# Designing a minibinder for a cytochrome c domain

The target is a cytochrome c domain-containing protein from Azonexaceae.

Target sequence: MAEIDKRFLAALALLITSSSHAAEPIPAASVVRFNTVCANCHEGECSGRLSFHTGAKEARGHMQRYLGSITDSEALNLFGLLRHTKEECAHYPLASPLRIDHQLGTSELAAWRNSREGGYFIPLGALGKGEYLLRLDFSAAGNGKMKLTDDRFEPLFEENLCTQQNALEFRFKAEGGPHFLTIKAPVVVDRLLLKAAPQP

Starting binder: MTPEEKLRALVEEGEVFIEDILAFLLRQAPKESKKELRKLMREYVLEGKNSPELRREIFDERLAEFFAHTDLSGVEVTAETVRAAAAQ

Predicted starting complex, target first:
């Protein structure tokens, strides 16, 4: 019986590892679009595989009905985010620029705004166990919904937004891990502040 | 037939996949039941990874628990409605 050389196995392992991580990270803009539009129907669809009655060609047509014209690259990004949700049962990782007791202004928040369809998907970062206050100031208010989730799609709060509200403040309890704020409304946020709060 | 019995029959008859049912339930379940459903889905996908037998066991056991706490008697359960929910 021929023996397998350890160097041959090491070379094969190197080839496997090289190919397994060739995929580029999905752009933040695609993640924001996915979570402000596609997640209307697909949020938390942790199932382990894609549906068989949606082919690749039909999936592109489906996306265009909701998003209008999209590039092939964007279609692949959005499909990859759906796959990530179904296979990893978690939000796609995003780095957050937000620090406790610091704020993000309109220019920083623009990176997390869906420029075409409106709305925001803002990574708040990993939050330690504890209570927090989230403050939002709007330069343009509007009707819609806002939701805070952890990275496993568990809602911490969900609120309706109204045209009469120029500022909102929410207290919530985090149990750890990354958290995300989703805003589905035609608002413009000019300030977001996250503070640790004393427990009541 | 109860919604649970209909869903199980669709799987047994090969009309839908278990994963389609999970997506369907996530859309149909009331807010207060979704935490239990997300736990079911995570166990199925992550703990049952690479074991169809374990995934089926998780599905069978946890689905019964889900329906013990959740009433979906007003929800239309057919192969078409389940597949349509999974496709959206």
């Amino acid at each position: 019986m021929a023996e397998i050389d350890k160097r041959f196995l090491a070379a094969l392992a190197l080839l496997i590892t090289s190919s397994s991580h060739a995929a580029e990270p999905i752009p933040a803009a695609s993640v924001v679009r996915f979570n402000t539009v596609c997640a209307n129907c697909h949020e938390g669809e942790c199932s382990g595989r894609l549906s068989f009655h949606t082919g690749a060609k039909e999936a592109r047509g489906h996306m265009q009905r909701y998003l209008g014209s999209i590039t092939d690259s964007e279609a692949l990004n959005l499909f990859g985010l759906l796959r990530h949700t179904k296979e990893e049962c978690a939000h796609y990782p995003l780095a957050s620029p937000l620090r406790i007791d610091h704020q993000l202004g309109t220019s920083e928040l623009a990176a997390w705004r869906n420029s075409r369809e409106g709305g925001y998907f803002i990574p708040l970062g990993a939050l330690g166990k504890g209570e927090y206050l989230l403050r939002l100031d709007f330069s343009a208010a509007g009707n819609g919904k806002m939701k805070l989730t952890d990275d496993r799609f568990e809602p911490l709060f969900e609120e309706n937004l109204c045209t009469q509200q120029n500022a909102l403040e929410f207290r919530f309890k985090a149990e750890g891990g990354p958290h995300f704020l989703t805003i589905k409304a035609p608002v413009v946020v000019d300030r977001l502040l996250l503070k640790a709060a004393p427990q009541p | 037939m109860t919604p649970e019995e209909k869903l199980r029959a669709l799987v047994e008859e090969g009309e839908v996949f278990i994963e389609d049912i999970l997506a369907f339930l996530l859309r149909q379940a009331p807010k207060e039941s979704k935490k239990e459903l997300r736990k079911l889905m995570r166990e199925y996908v992550l703990e049952g990874k690479n074991s169809p037998e374990l995934r089926r066991e998780i599905f069978d056991e946890r689905l019964a628990e889900f329906f013990a706490h959740t009433d979906l008697s007003g929800v239309e359960v057919t192969a078409e409605t389940v597949r349509a929910a999974a496709a959206q």

All structures and binding effects here are computed rather than measured, and may be mistaken.

## The second and third helices

What happens when trial 1 gives the starting binder F17K, L26M, E36L and L37A? Predicted binding is greatly reduced, and the starting design remains the reference. Originally, binder F17 rests against target R49, and L26 against target G44 and E45, while E36 and L37 make no consistent contact. The variant cannot be placed reliably on the target. Lysine might repel R49, and alanine might support helix 3 less well than leucine, but the four substitutions cannot be judged separately.

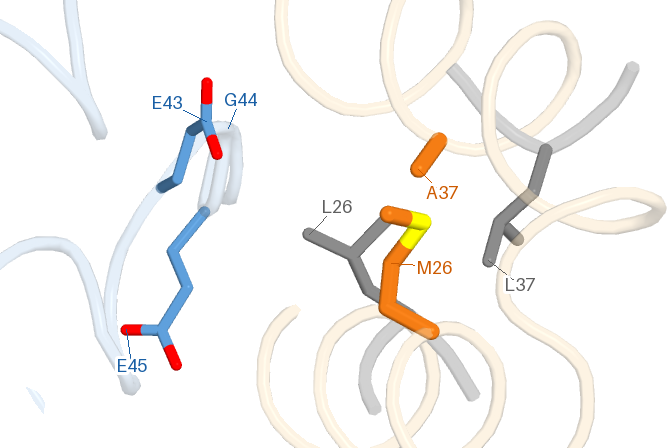
Binder L26M and L37A are overlaid on the earlier pose with target E43, G44 and E45, with old side chains gray, new ones orange and target residues blue. Only one of the repeated predictions is pictured each time, with dashes for its possible hydrogen bonds; only those that persist from model to model count as bonds in the text.

What does D20N, in helix 2, do in trial 2? It is expected to reduce affinity sharply and is discarded. Binder D20 only grazes target S51 and H53, yet with asparagine the model finds no dependable binding position. The two side chains are similar in size, so the negative charge or the carboxylate's hydrogen-bonding pattern may matter more than those light contacts suggest.

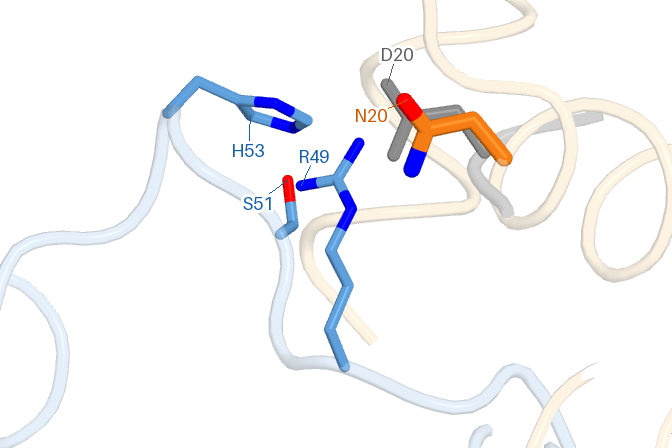
Binder D20N is overlaid on the earlier pose with target R49, S51 and H53.

How does L40F, in helix 3, fare in trial 3? The modelled interaction gets stronger, and this variant becomes the reference. Neither leucine nor phenylalanine touches the target consistently, but binder L22 now lies against target S47, and binder A23 against target E45. The larger ring may act indirectly, adjusting how helix 2 is presented.

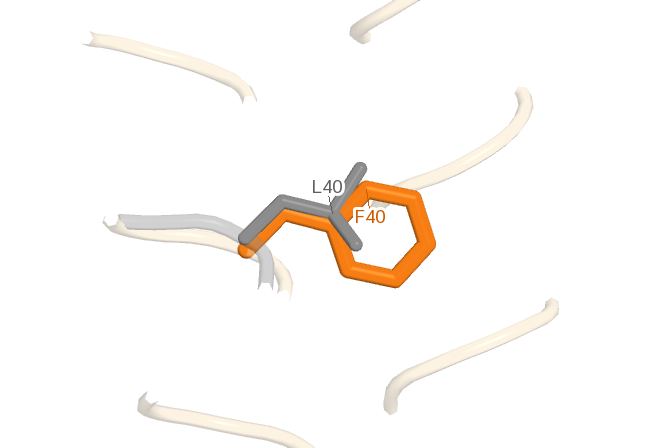
Binder L40F is shown, with no target residue near enough to draw.

What comes of pairing F17Q with A23S in trial 4? Predicted binding is improved, and both are carried forward. Binder Q17, in the loop before helix 2, leans on target R49 as phenylalanine did. Binder S23 keeps alanine's contact with target E45 and adds a hydrogen bond to it. A small hydroxyl donor suits an acidic neighbor, which is a plausible explanation, though neither substitution is tested alone.

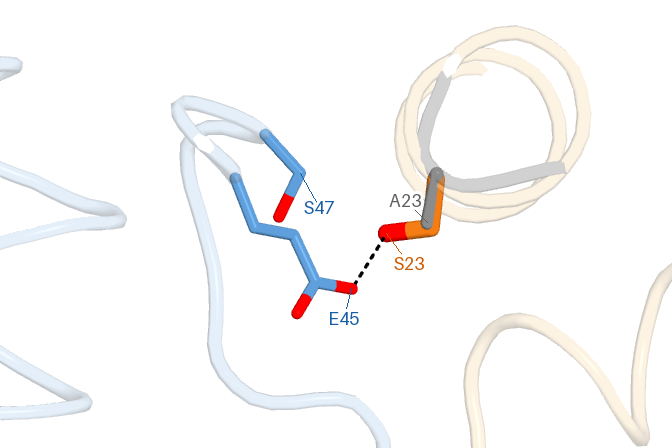
Binder A23S is shown with target E45 and S47.

What is the effect of L26H, in helix 2, in trial 5? It is expected to enhance affinity and joins the reference. Leucine simply sits against target E45, whereas histidine both does that and hydrogen-bonds to the backbone of target E43. Loops often leave backbone groups exposed, and a polar ring can probably satisfy one here in a way that leucine cannot.

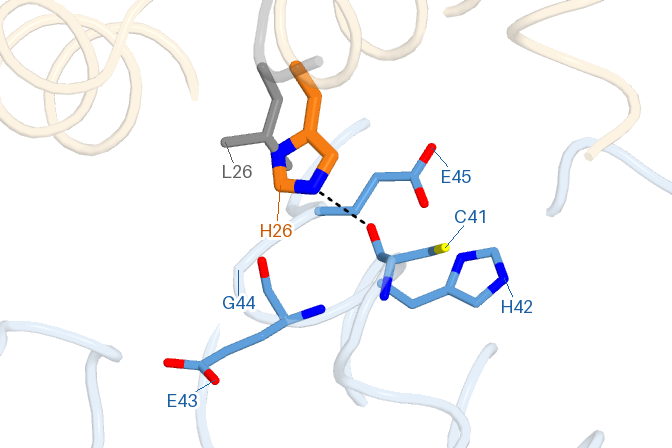
Binder L26H is shown with target C41, H42, E43, G44 and E45.

## The outer helices and loop regions

Does E12D, in helix 1, make a difference in trial 6? Predicted binding is essentially unchanged, so the reference keeps E12. Neither side chain has a lasting contact with the target, and the substitution shortens the residue while preserving its charge.

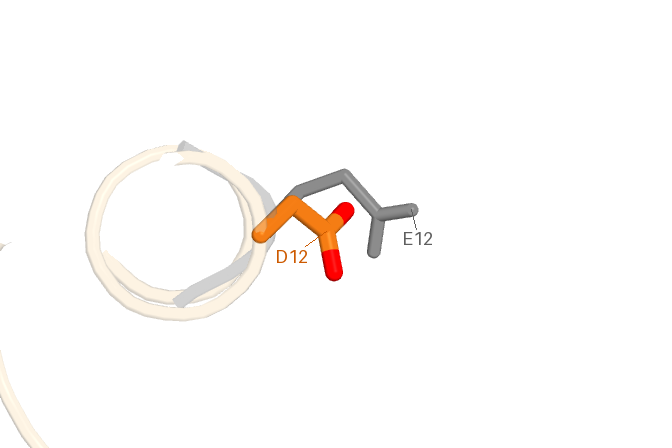
Binder E12D is shown, with no target residue within drawing range.

How does the binder respond to R27G and A87S in trial 7? The modelled interaction stays about as strong, and neither is kept. Glycine removes the salt bridge from binder R27, in helix 2, to target E45. In helix 5, binder A87 brushes target S51, while serine brushes target H53 instead. The salt bridge therefore seems dispensable, unless the serine offsets its loss.

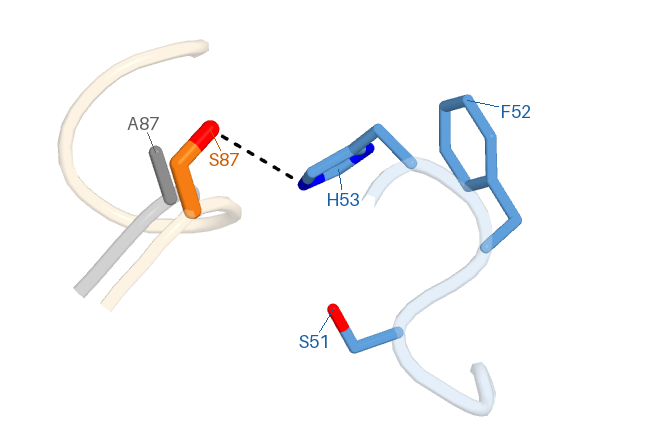
Binder A87S is shown with target S51, F52 and H53.

What follows from the loop substitution L72F in trial 8? Expected affinity holds about level, and the reference stands. Binder position 72 makes no regular target contact with either residue. The same chemical change improved predicted binding at position 40, so the value of an added ring apparently depends on its surroundings.

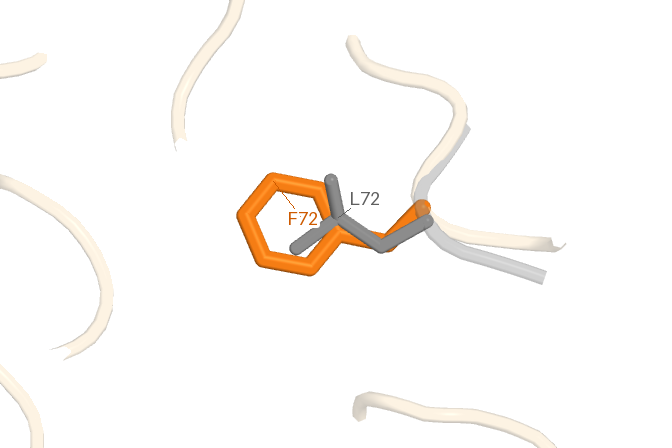
Binder L72F is shown, with no target residue close enough to include.

What about A29I, in the loop after helix 2, in trial 9? It leaves predicted binding much the same and is not adopted here. Neither alanine nor isoleucine engages the target. Nearby, binder K31 comes close to target K147, a pairing of like charges with no evident net cost.

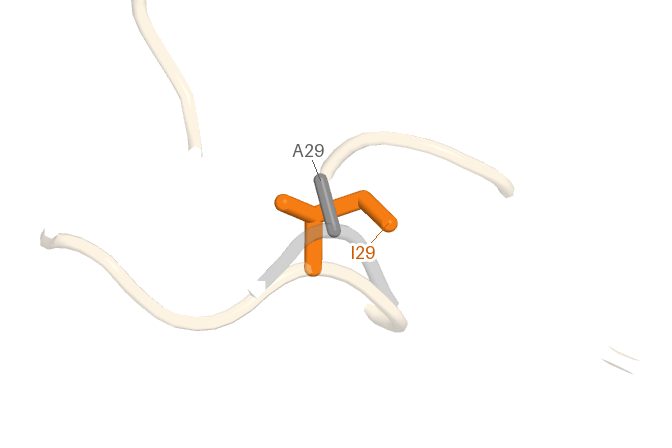
Binder A29I is shown, with no target residue near enough to appear.

## The face toward target E43 to S47

What do L22Y and L46V do together in trial 10? The modelled interaction gets much weaker, and both are dropped. In the reference, binder L22 in helix 2 meets target S47, and binder L46 in helix 3 meets target C89. The variant has no trustworthy placement, so its contacts are unknown. Tyrosine could crowd the first site, or the shorter valine could fall short of the second; this trial cannot tell which matters.

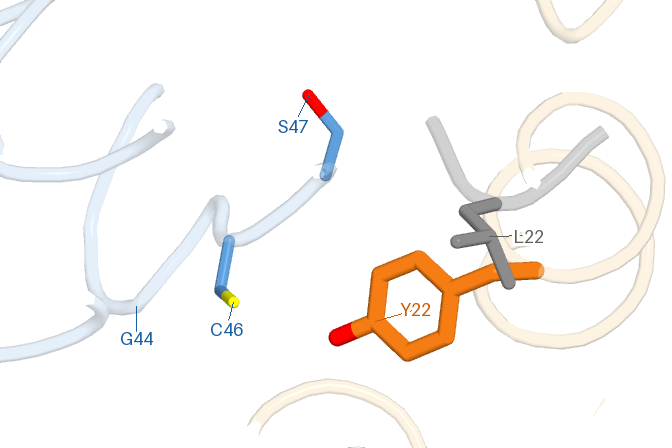
Binder L22Y is overlaid on the earlier pose with target G44, C46 and S47.

How does M41F, in helix 3, compare in trial 11? Predicted binding is reduced, so methionine stays. Both side chains press against target C46, and binder R27 even gains a hydrogen bond to the backbone of target C41. These contacts do not explain the decline, though flexible methionine may fit the site better than a rigid ring.

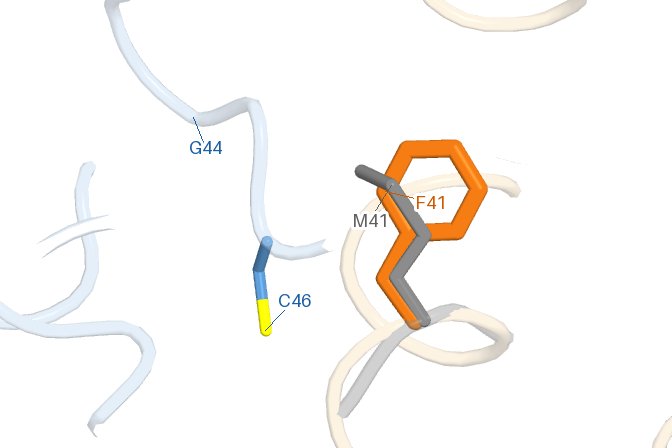
Binder M41F is shown with target G44 and C46.

What does H26M bring in trial 12? A large drop in affinity is expected, and the reference retains histidine. Binder H26 hydrogen-bonds to the backbone of target E43 and lies against target E45; methionine does neither, only skimming target E43 and G44. Together with trial 5, this suggests that the polar ring serves better here than a nonpolar chain. L26M may thus have contributed to the result of trial 1.

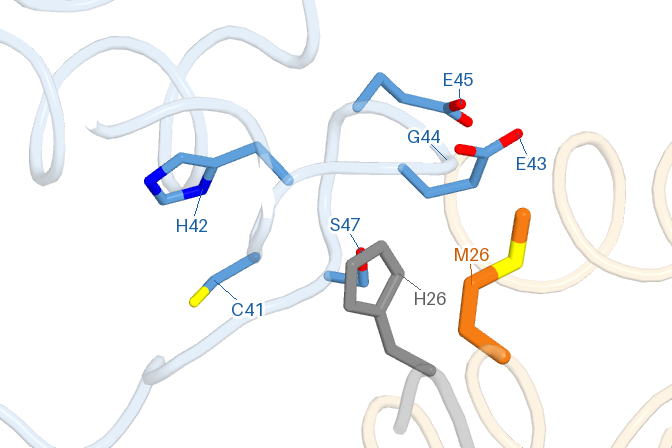
Binder H26M is shown with target C41, H42, E43, G44, E45 and S47.

## The target loop from C46 to T54

What results when trial 13 combines A29I, E57K, A86S and A87N? The modelled interaction strengthens, and all four enter the reference. Binder positions 29 and 57, the latter in helix 4, remain without steady target contact. In helix 5, A86S gives up a backbone hydrogen bond to target S51, leaving only glancing contacts with target S51, H53 and K86. Where binder A87 merely brushed target S51, asparagine hydrogen-bonds to the backbone of target H53 and nestles against target H53 and T54. Binder D20 also settles against target H53, while binder R38 leaves target F153.

Asparagine's longer reach and amide group make it a plausible contributor, but it is not tested alone. Only A29I has been isolated, with little predicted effect.

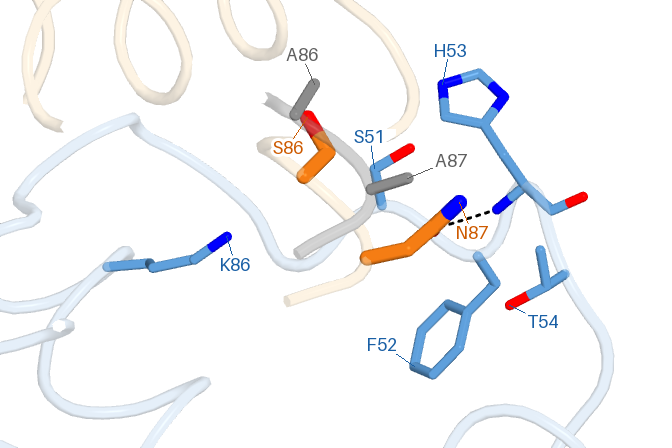
Binder A87N and A86S are shown with target S51, F52, H53, T54 and K86.

What does L22I, in helix 2, change in trial 14? It is expected to reduce affinity and is set aside. Isoleucine still contacts target S47, and binder R38 regains target F153. However, binder D20 loses its hydrogen bond and packing with target H53, and binder N87 loses its bond to that residue's backbone. Branching closer to the main chain may shift helix 2 enough to disturb these contacts.

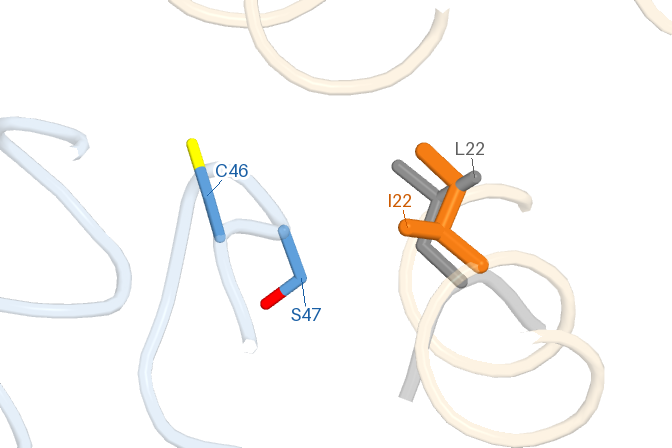
Binder L22I is shown with target C46 and S47.

How do Q17E, H26Y, M41Q and N50G fare in trial 15? Predicted binding is far weaker, and the reference is retained. Binder E17 forms a salt bridge with target R49, which glutamine only grazes in the reference. Binder Y26 keeps the hydrogen bond to the target E43 backbone and lies along target E43, G44 and E45, but loses histidine's packing on target H42. Binder Q41 still touches target C46 and adds a bond to its backbone. Loop position 50 makes no steady contact either way.

Elsewhere, binder D20 trades its contacts with target H53 for a salt bridge to target R49, and binder R83 also leaves H53. Binder L46 and N87 gain contacts with target E88 and F52, respectively. As in trial 14, lower predicted affinity accompanies a looser hold on target H53, although no single substitution can be blamed.

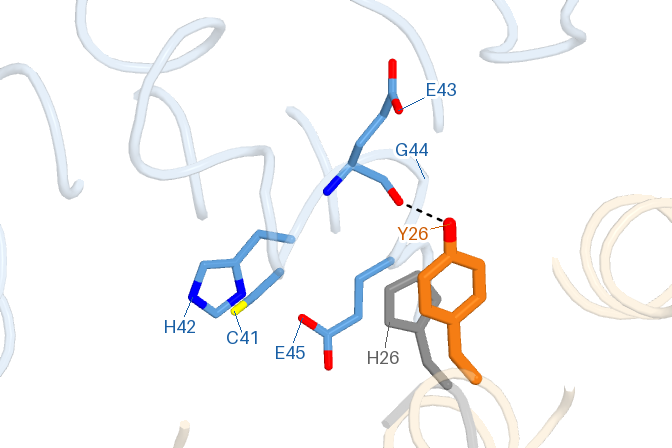
Binder H26Y is shown with target C41, H42, E43, G44 and E45.

## The whole interface

The best design comes from trial 13, and its predicted binding is far stronger than that of the start. It carries F17Q, A23S, L26H, A29I, L40F, E57K, A86S and A87N.

Final binder: MTPEEKLRALVEEGEVQIEDILSFLHRQIPKESKKELRKFMREYVLEGKNSPELRRKIFDERLAEFFAHTDLSGVEVTAETVRAASNQ

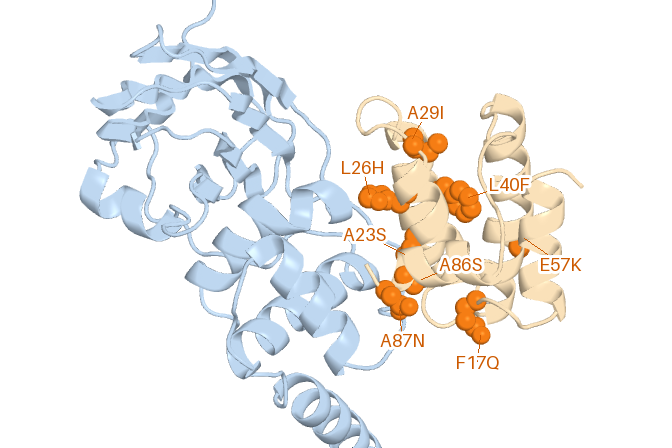
The final complex has the target in pale blue and the binder in pale orange, with side chains that differ from the start as orange spheres.

The predictions favor a polar helix 2 along the target's H42 to T54 stretch. Binder H26 bonds to the target E43 backbone, and the small hydroxyl of binder S23 bonds to target E45 and S47. Acidic binder E19 pairs with target R49, while binder D20 bonds to target S51 and H53. From helix 5, binder N87 and R83 also hold target H53, and the neighboring Q88 bonds through its backbone to target H42 and H62.

Around target C46, S47 and C89, the favored design uses aliphatic side chains at binder L22, M41, V45 and L46, with F40 apparently helping indirectly. Binder R42 bonds to the target C89 backbone, and binder R38 pairs with target E154. E19, R38, R42, V45, R83 and Q88 are never varied, so their importance is inferred from contacts alone.

The predictions argue against asparagine at binder position 20, isoleucine at 22, methionine at 26 and phenylalanine at 41. They also suggest avoiding changes that loosen the hold on target H53, even when new salt bridges or hydrogen bonds appear elsewhere.